Engineer: The target is a phage tail assembly protein from Gammaproteobacteria: MSDNIIKLEFPVEYQGITYTELQMRRPKVRDLLAIERKQKEAERKRQPVGDGELATETYANLCEVSPAVIEDMDAADFKKLDETYEGFLS

The starting design is an antibody Fv: VH: QVQLVQSGAEVKKPGASVKVSCKGSGYTFEYHFMHWVRQAPGQRLEWIGEISPISGDTKYNQKFKGRVTLTVDISASTAYMELSSLRSEDTAVYYCARQYNLFLYGRRRLIWGQGTLVTVSS VL: DVVMTQSPLSLPVTPGEPASISCRSSQSVVDSSGTTYLNWYLQKPGQSPQLLIYGASHRASGVPDRFSGSGSGTDFTLKISRVEAEDVGVYYCMQGNEFPLTFGQGTKVEIK

The two are predicted to dock like this:
């Protein structure tokens, strides 16, 4: 499982914990359906959800951390999460 | 490499229906939204709709309300667009386009099939 | 629907010279998280559209660096620093922020 480890060039400190790496599990069908449900709910409520917000919530779930940890990441490290996620779906 | 191969050209009379197929290869078909777009002679590109292969959910351009149906066959890695009650103004090249997934919507990046000419003439 | 307006609609160019294409949207194409859904496609003669630029300024894989995109909100520009013969075709901007997805009229670039 080590090839789904994302080492952070810029560690994130959150609630007294310093995160130097994250581990992303492979998404399951239910994770993809959950994203679609959030999009449909936002449309129904006429409260659009942005792509970055969906990504943050998804990556927090797949990495099993608070969304705040993802939100505090350096953009270059966040891009590594994107690449890992895309690799799982290719 | 990602490839989208569409069915061949069709000639139809007004009032008929047409079903265009789009077979995807080089990627995991069910993980990527499929869009349909058409281009009539001398006109803009016009979005028809999208389908999620994994959920079956669709969104349609209101302009085509009631006349278009999008479906997929995951086992065949193939998407279908059916357009009914054809009129002469439906003469166009119809494209399928796969959405690239980065940031979950992939910024709506589209990879296009070769197009299918549908001619509607009386 | 979000209306996308391109200018010019016809752009004859001399090879080696720069070209610039404007695209304006009737409303913002940026979502609530700051993601920009403005893409540029090139349709070469006899071909389907191909992606050049996404997110206003990011070149797609394999696209030469003579192509660049810029802009924000509702006002966007595609530039070709030095036009080559292979760059002829119709250029379209597309917004993906709201359904229906909508395209500009197209800008036909041709060698004069």
């Amino acid at each position: 499982m080590s090839d789904n480890i994302i080492k952070l060039e810029f560690p994130v400190e959150y609630q007294g914990i310093t995160y130097t790496e994250l581990q992303m599990r492979r998404p399951k069908v239910r994770d993809l359906l959950a994203i679609e449900r959030k999009q449909k709910e936002a449309e129904r409520k006429r409260q659009p959800v942005g792509d970055g917000e969906l990504a943050t919530e998804t990556y927090a779930n797949l990495c099993e951390v608070s969304p705040a940890v993802i939100e505090d990441m350096d953009a270059a490290d966040f891009k590594k999460l994107d690449e890992t996620y895309e690799g799982f779906l290719s | 490499q990602v490839q989208l191969v569409q069915s061949g050209a069709e000639v139809k009379k007004p009032g008929a229906s047409v079903k265009v197929s789009c077979k995807g290869s080089g990627y995991t078909f069910e993980y990527h939204f499929m869009h349909w777009v058409r281009q009539a002679p001398g006109q803009r590109l016009e979005w028809i709709g999208e389908i999620s292969p994994i959920s079956g959910d669709t969104k349609y351009n209101q302009k085509f309300k009631g006349r278009v149906t999008l479906t997929v066959d995951i086992s065949a890695s193939t998407a279908y667009m059916e357009l009914s009650s054809l009129r002469s103004e439906d003469t166009a090249v119809y494209y399928c386009a796969r959405q690239y997934n980065l940031f979950l919507y992939g910024r709506r990046r589209l990879i296009w099939g070769q197009g299918t000419l549908v001619t509607v003439s009386s | 629907d979000v209306v996308m307006t391109q200018s010019p609609l016809s752009l004859p160019v001399t090879p080696g010279e720069p070209a610039s294409i404007s695209c304006r949207s009737s409303q913002s194409v940026v979502d609530s998280s700051g993601t920009t859904y403005l893409n540029w496609y090139l349709q070469k003669p006899g071909q389907s559209p191909q992606l050049l630029i996404y997110g206003a300024s990011h070149r797609a894989s394999g696209v030469p660096d003579r192509f660049s995109g810029s802009g924000s909100g509702t006002d966007f520009t595609l530039k070709i620093s030095r036009v080559e013969a292979e760059d002829v075709g119709v250029y379209y901007c597309m917004q993906g922020n709201e359904f229906p997805l909508t395209f500009g009229q197209g800008t036909k670039v041709e060698i004069k």

How does it sit?

Analyst: All structures and outcomes here are computed predictions, plausible but unverified by measurement. Numbering is sequential along each chain rather than following an antibody scheme.

Heavy-chain Y31 and I54 cover the target's hydrophobic V29, L32, L33 and L89, while heavy-chain L104 rests against target I35, L54, A55, T58 and Y85. Polar CDR-H2 residues meet target E36, K40 and E43, and CDR-L1 holds the target backbone from G50 to G52.

Engineer: What does heavy-chain S55Y do?

Analyst: The mutant ranks far lower. Serine hydrogen-bonds to target E36, whereas tyrosine yields no reliable pose, perhaps because its ring crowds the site. The starting design remains the template, the best so far.

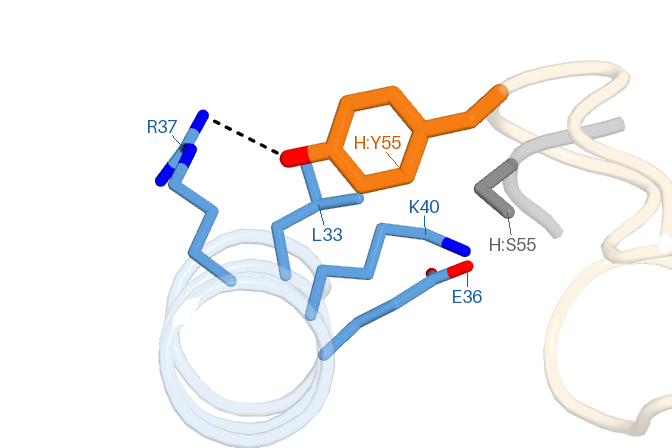
Heavy-chain S55Y, with the old side chain gray, the new one orange, and target L33, E36, R37 and K40 blue. Dashes in these pictures mark polar contacts in a single prediction; some don't hold up in repeat predictions, and the text doesn't count them.

Engineer: And heavy-chain S52F with L104N?

Analyst: It is a much poorer predicted binder, and its placement is uncertain. Phenylalanine lacks the hydroxyl that bonds to target E36, and asparagine is polar where leucine meets a hydrophobic patch. Either could be responsible.

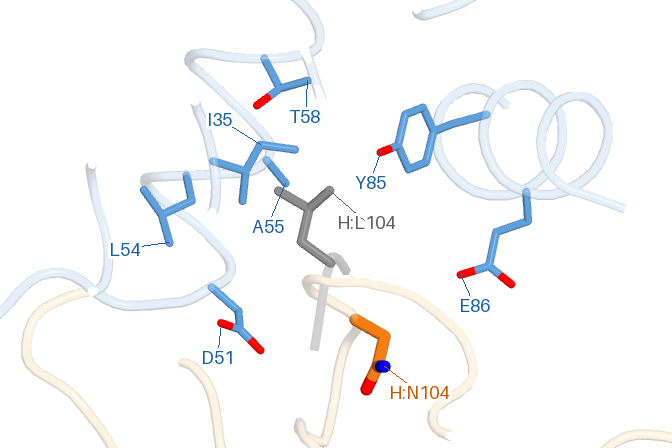
Heavy-chain L104N with target I35, L54, A55, T58 and Y85.

Engineer: What about light-chain S33L?

Analyst: That ranks far below the template. Serine lies against target G50 and G52 and bonds to the backbone of D51 and G52. Leucine's side chain cannot hydrogen-bond, and no dependable pose emerges.

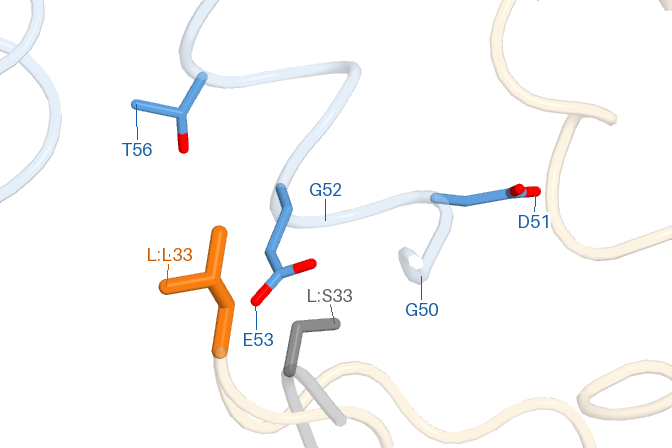
Light-chain S33L with target G50, D51, G52 and E53.

Engineer: Heavy-chain I54L together with light-chain F99Y?

Analyst: This mutant ranks higher and becomes the template. Leucine covers target V29, L32 and L33 just as isoleucine does, and either aromatic ring only grazes target E43. Heavy-chain L104 loses target I35. These contacts don't explain the gain.

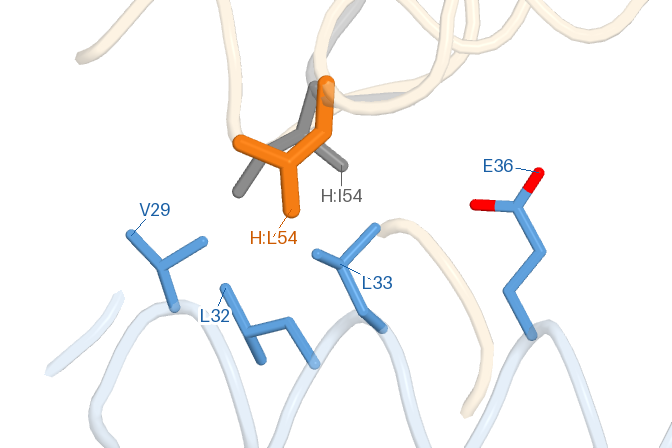
Heavy-chain I54L with target V29, L32 and L33.

Engineer: How does heavy-chain T28Y fare?

Analyst: It ranks much lower. Threonine hydrogen-bonds to the backbone of target S90, while tyrosine only leans on that residue. Packing apparently cannot replace the bond.

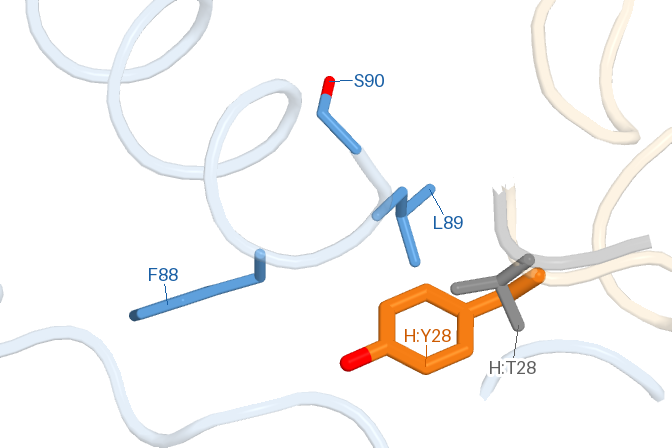
Heavy-chain T28Y with target F88, L89 and S90.

Engineer: And light-chain S32D?

Analyst: The swap makes a far poorer predicted binder. Serine's bond to the backbone of target G50 disappears, and aspartate just brushes target P48. A likely reason is that a carboxylate cannot donate a hydrogen bond to a backbone carbonyl.

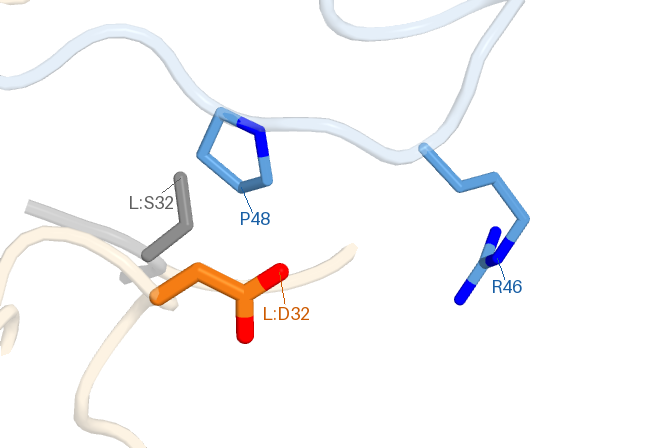
Light-chain S32D with target R46 and P48, the old binder overlaid on the new pose.

Engineer: What happens with heavy-chain F33Y plus light-chain T35N?

Analyst: The pair ranks lower. Tyrosine settles against target E36, where the template's phenylalanine has no stable contact, and heavy-chain N101 gains a bond to target E86. However, asparagine loses threonine's packing on target D51, light-chain D31 stops packing against target G50, and light-chain S33 loses its bond to target G52. The loosened light chain may outweigh the gains, though neither swap is isolated.

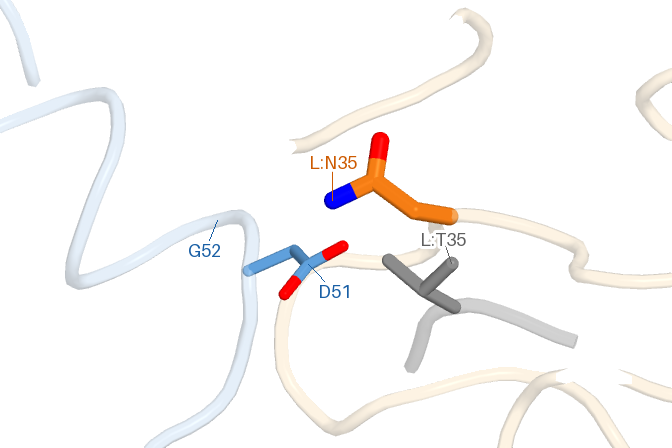
Light-chain T35N with target D51 and G52.

Engineer: What about heavy-chain Y100T, L102S and R109Y?

Analyst: They give a far better predicted binder, the new template. Heavy-chain S102 hydrogen-bonds to target D82, where leucine has no lasting partner. Positions 100 and 109 give up a hydrogen bond and a salt bridge, respectively, to target E86. Meanwhile heavy-chain F103 gains packing on target D51 and a backbone bond to D82, and heavy-chain L104 reaches target K79. CDR-H3 seems to reseat itself, but no single swap can take the credit.

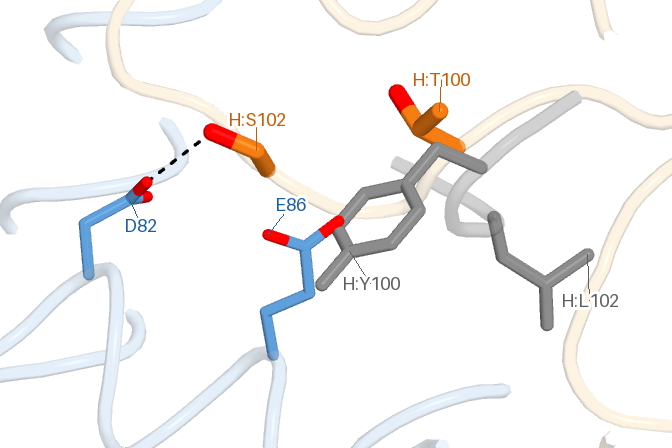
Heavy-chain L102S and Y100T with target D82 and E86, the old binder overlaid on the new pose.

Engineer: How does light-chain S33L do on this template?

Analyst: It ranks lower. Leucine touches target G52 and E53 but forfeits serine's backbone bonds, and heavy-chain R107 loses bonds to target Q39 and D51. New contacts, including a bond from heavy-chain H32 to target L89, seem not to compensate.

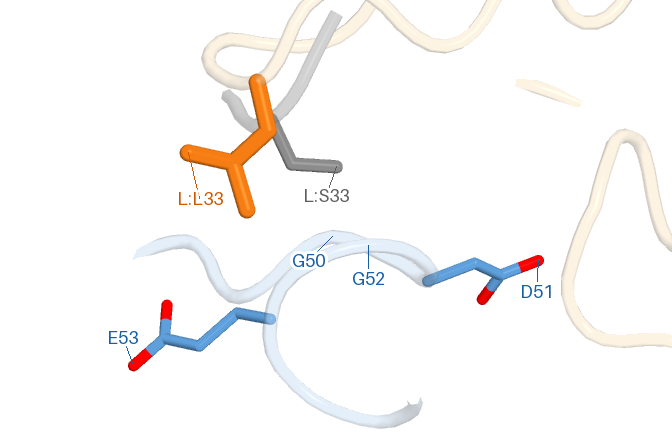
Light-chain S33L with target G50 through E53.

Engineer: And heavy-chain Y109R?

Analyst: Restoring arginine ranks higher, and this mutant becomes the template. Tyrosine skims target E86 and arginine makes no consistent contact, so the benefit may be indirect, through loop shape or charge near an acidic surface. Heavy-chain T100 gains a bond to target E86, and light-chain S32 to the backbone of target P48. The triple swap's gain thus probably comes from position 100, 102 or both.

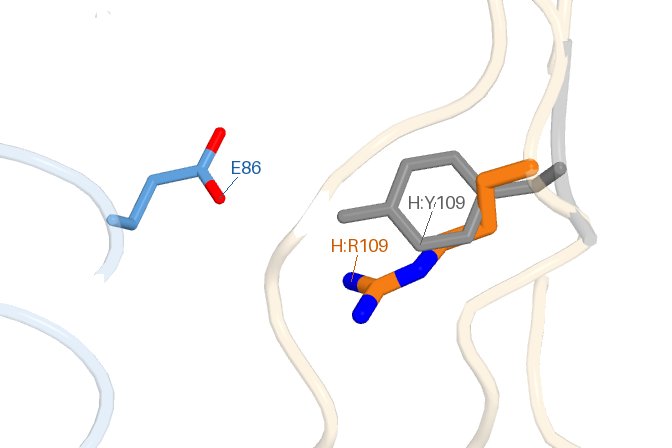
Heavy-chain Y109R with target E86.

Engineer: Heavy-chain H32L with light-chain S33N and Y99H?

Analyst: That is a poorer predicted binder. Leucine and histidine lose faint contacts with target L89 and E43, respectively. Asparagine bonds to the target backbone at E53 instead of G52, and neither it nor light-chain D31 packs against target G50. Heavy-chain T28 also loses its bond to target S90. The blame can't be assigned to one swap.

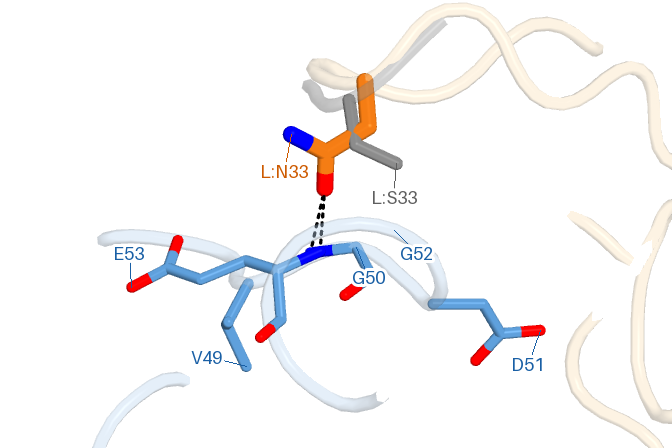
Light-chain S33N with target V49 through E53.

Engineer: What does heavy-chain D57S do?

Analyst: The rank hardly moves, so the template stays. Aspartate forms a salt bridge with target K40 but sits near the like-charged E36. Serine scarcely reaches either, so lost attraction and relieved repulsion may cancel.

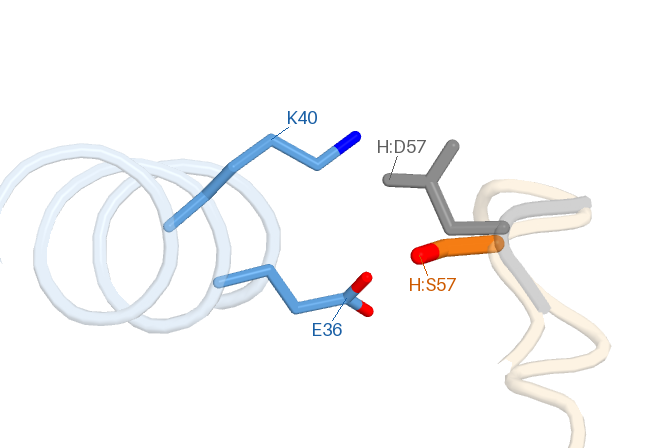
Heavy-chain D57S with target E36 and K40.

Engineer: And heavy-chain T100S?

Analyst: It ranks about level, and threonine is kept. Serine loses the hydrogen bond to target E86, which suggests that bond adds little.

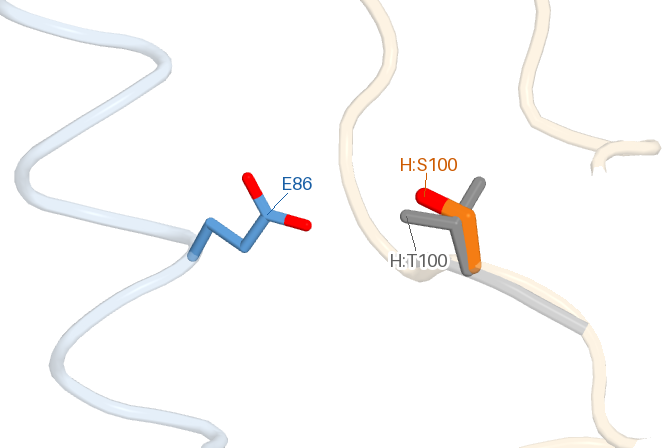
Heavy-chain T100S with target E86.

Engineer: How about heavy-chain L54I?

Analyst: Predicted binding is essentially unchanged, and leucine stays. Isoleucine keeps target L32 and L33 while losing V29. Either side chain seems to serve, hinting that light-chain F99Y matters in the earlier pair, although the template has since changed.

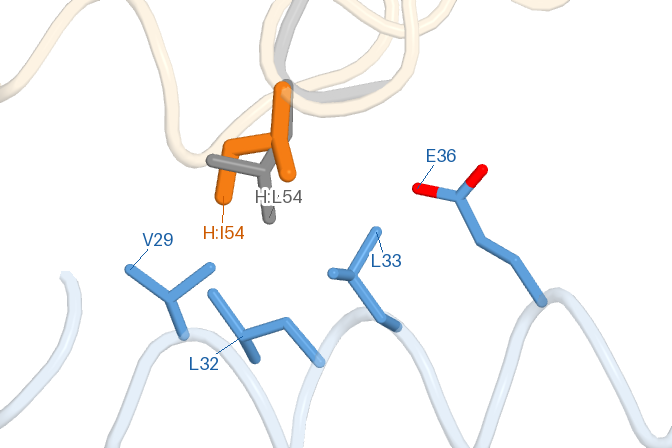
Heavy-chain L54I with target V29, L32 and L33.

Engineer: Heavy-chain G106V with light-chain T35I?

Analyst: This mutant ranks far lower. Glycine grazes target D51, whereas valine grazes E86, and isoleucine loses threonine's faint touch on D51. Heavy-chain T100 and R107 lose bonds to target E86 and D51, respectively. Valine may distort a turn that needs glycine's flexibility, but the light-chain swap could also contribute.

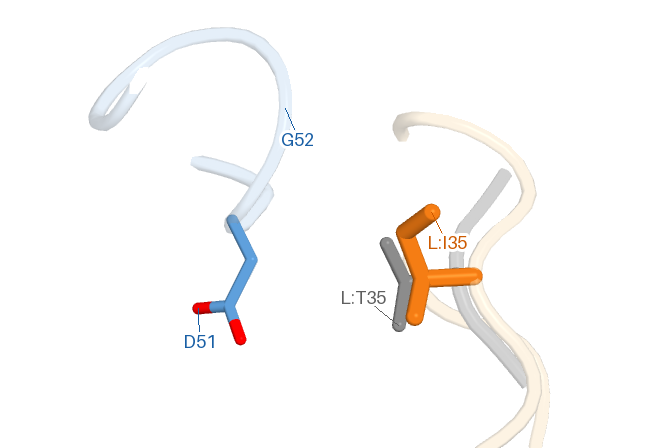
Light-chain T35I with target D51 and G52.

Engineer: Which design is best overall?

Analyst: The template carrying heavy-chain I54L, Y100T and L102S and light-chain F99Y. It ranks far above the start, with a confidently predicted interface: VH: QVQLVQSGAEVKKPGASVKVSCKGSGYTFEYHFMHWVRQAPGQRLEWIGEISPLSGDTKYNQKFKGRVTLTVDISASTAYMELSSLRSEDTAVYYCARQTNSFLYGRRRLIWGQGTLVTVSS VL: DVVMTQSPLSLPVTPGEPASISCRSSQSVVDSSGTTYLNWYLQKPGQSPQLLIYGASHRASGVPDRFSGSGSGTDFTLKISRVEAEDVGVYYCMQGNEYPLTFGQGTKVEIK

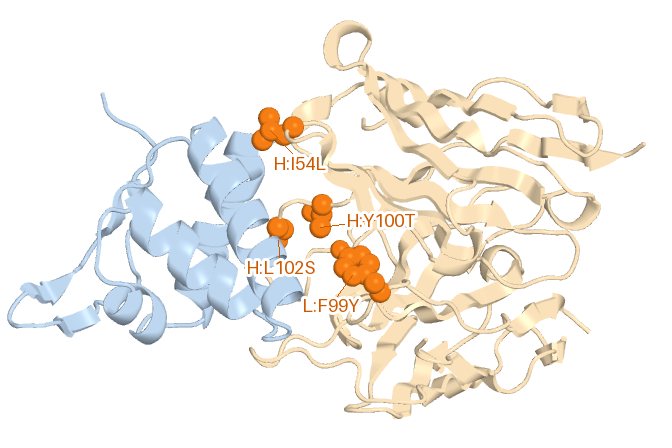
The final complex, with the target pale blue, the binder pale orange and side chains that differ from the start as orange spheres.

Engineer: So what does this target want?

Analyst: The predictions favor small hydroxyl side chains at polar contacts: heavy-chain T28 for target S90, heavy-chain S52 and S55 for target E36, heavy-chain S102 for target D82, and light-chain S32 and S33 for the target backbone around G50.

They favor hydrophobic side chains at heavy-chain 31 and 54, over target L32, and in CDR-H3. There heavy-chain F103 now occupies the target patch around I35, L54 and Y85, while heavy-chain L104 meets target F78 and K79. Heavy-chain K59 and R107 supply positive charge for target E43 and D51.

Heavy-chain 57 and 100 tolerate serine, and 109 does better with arginine than tyrosine. The predictions disfavor bulk at heavy-chain 28 and 55 or light-chain 33, aspartate at light-chain 32, and combinations that loosen the hold on target G50 to G52.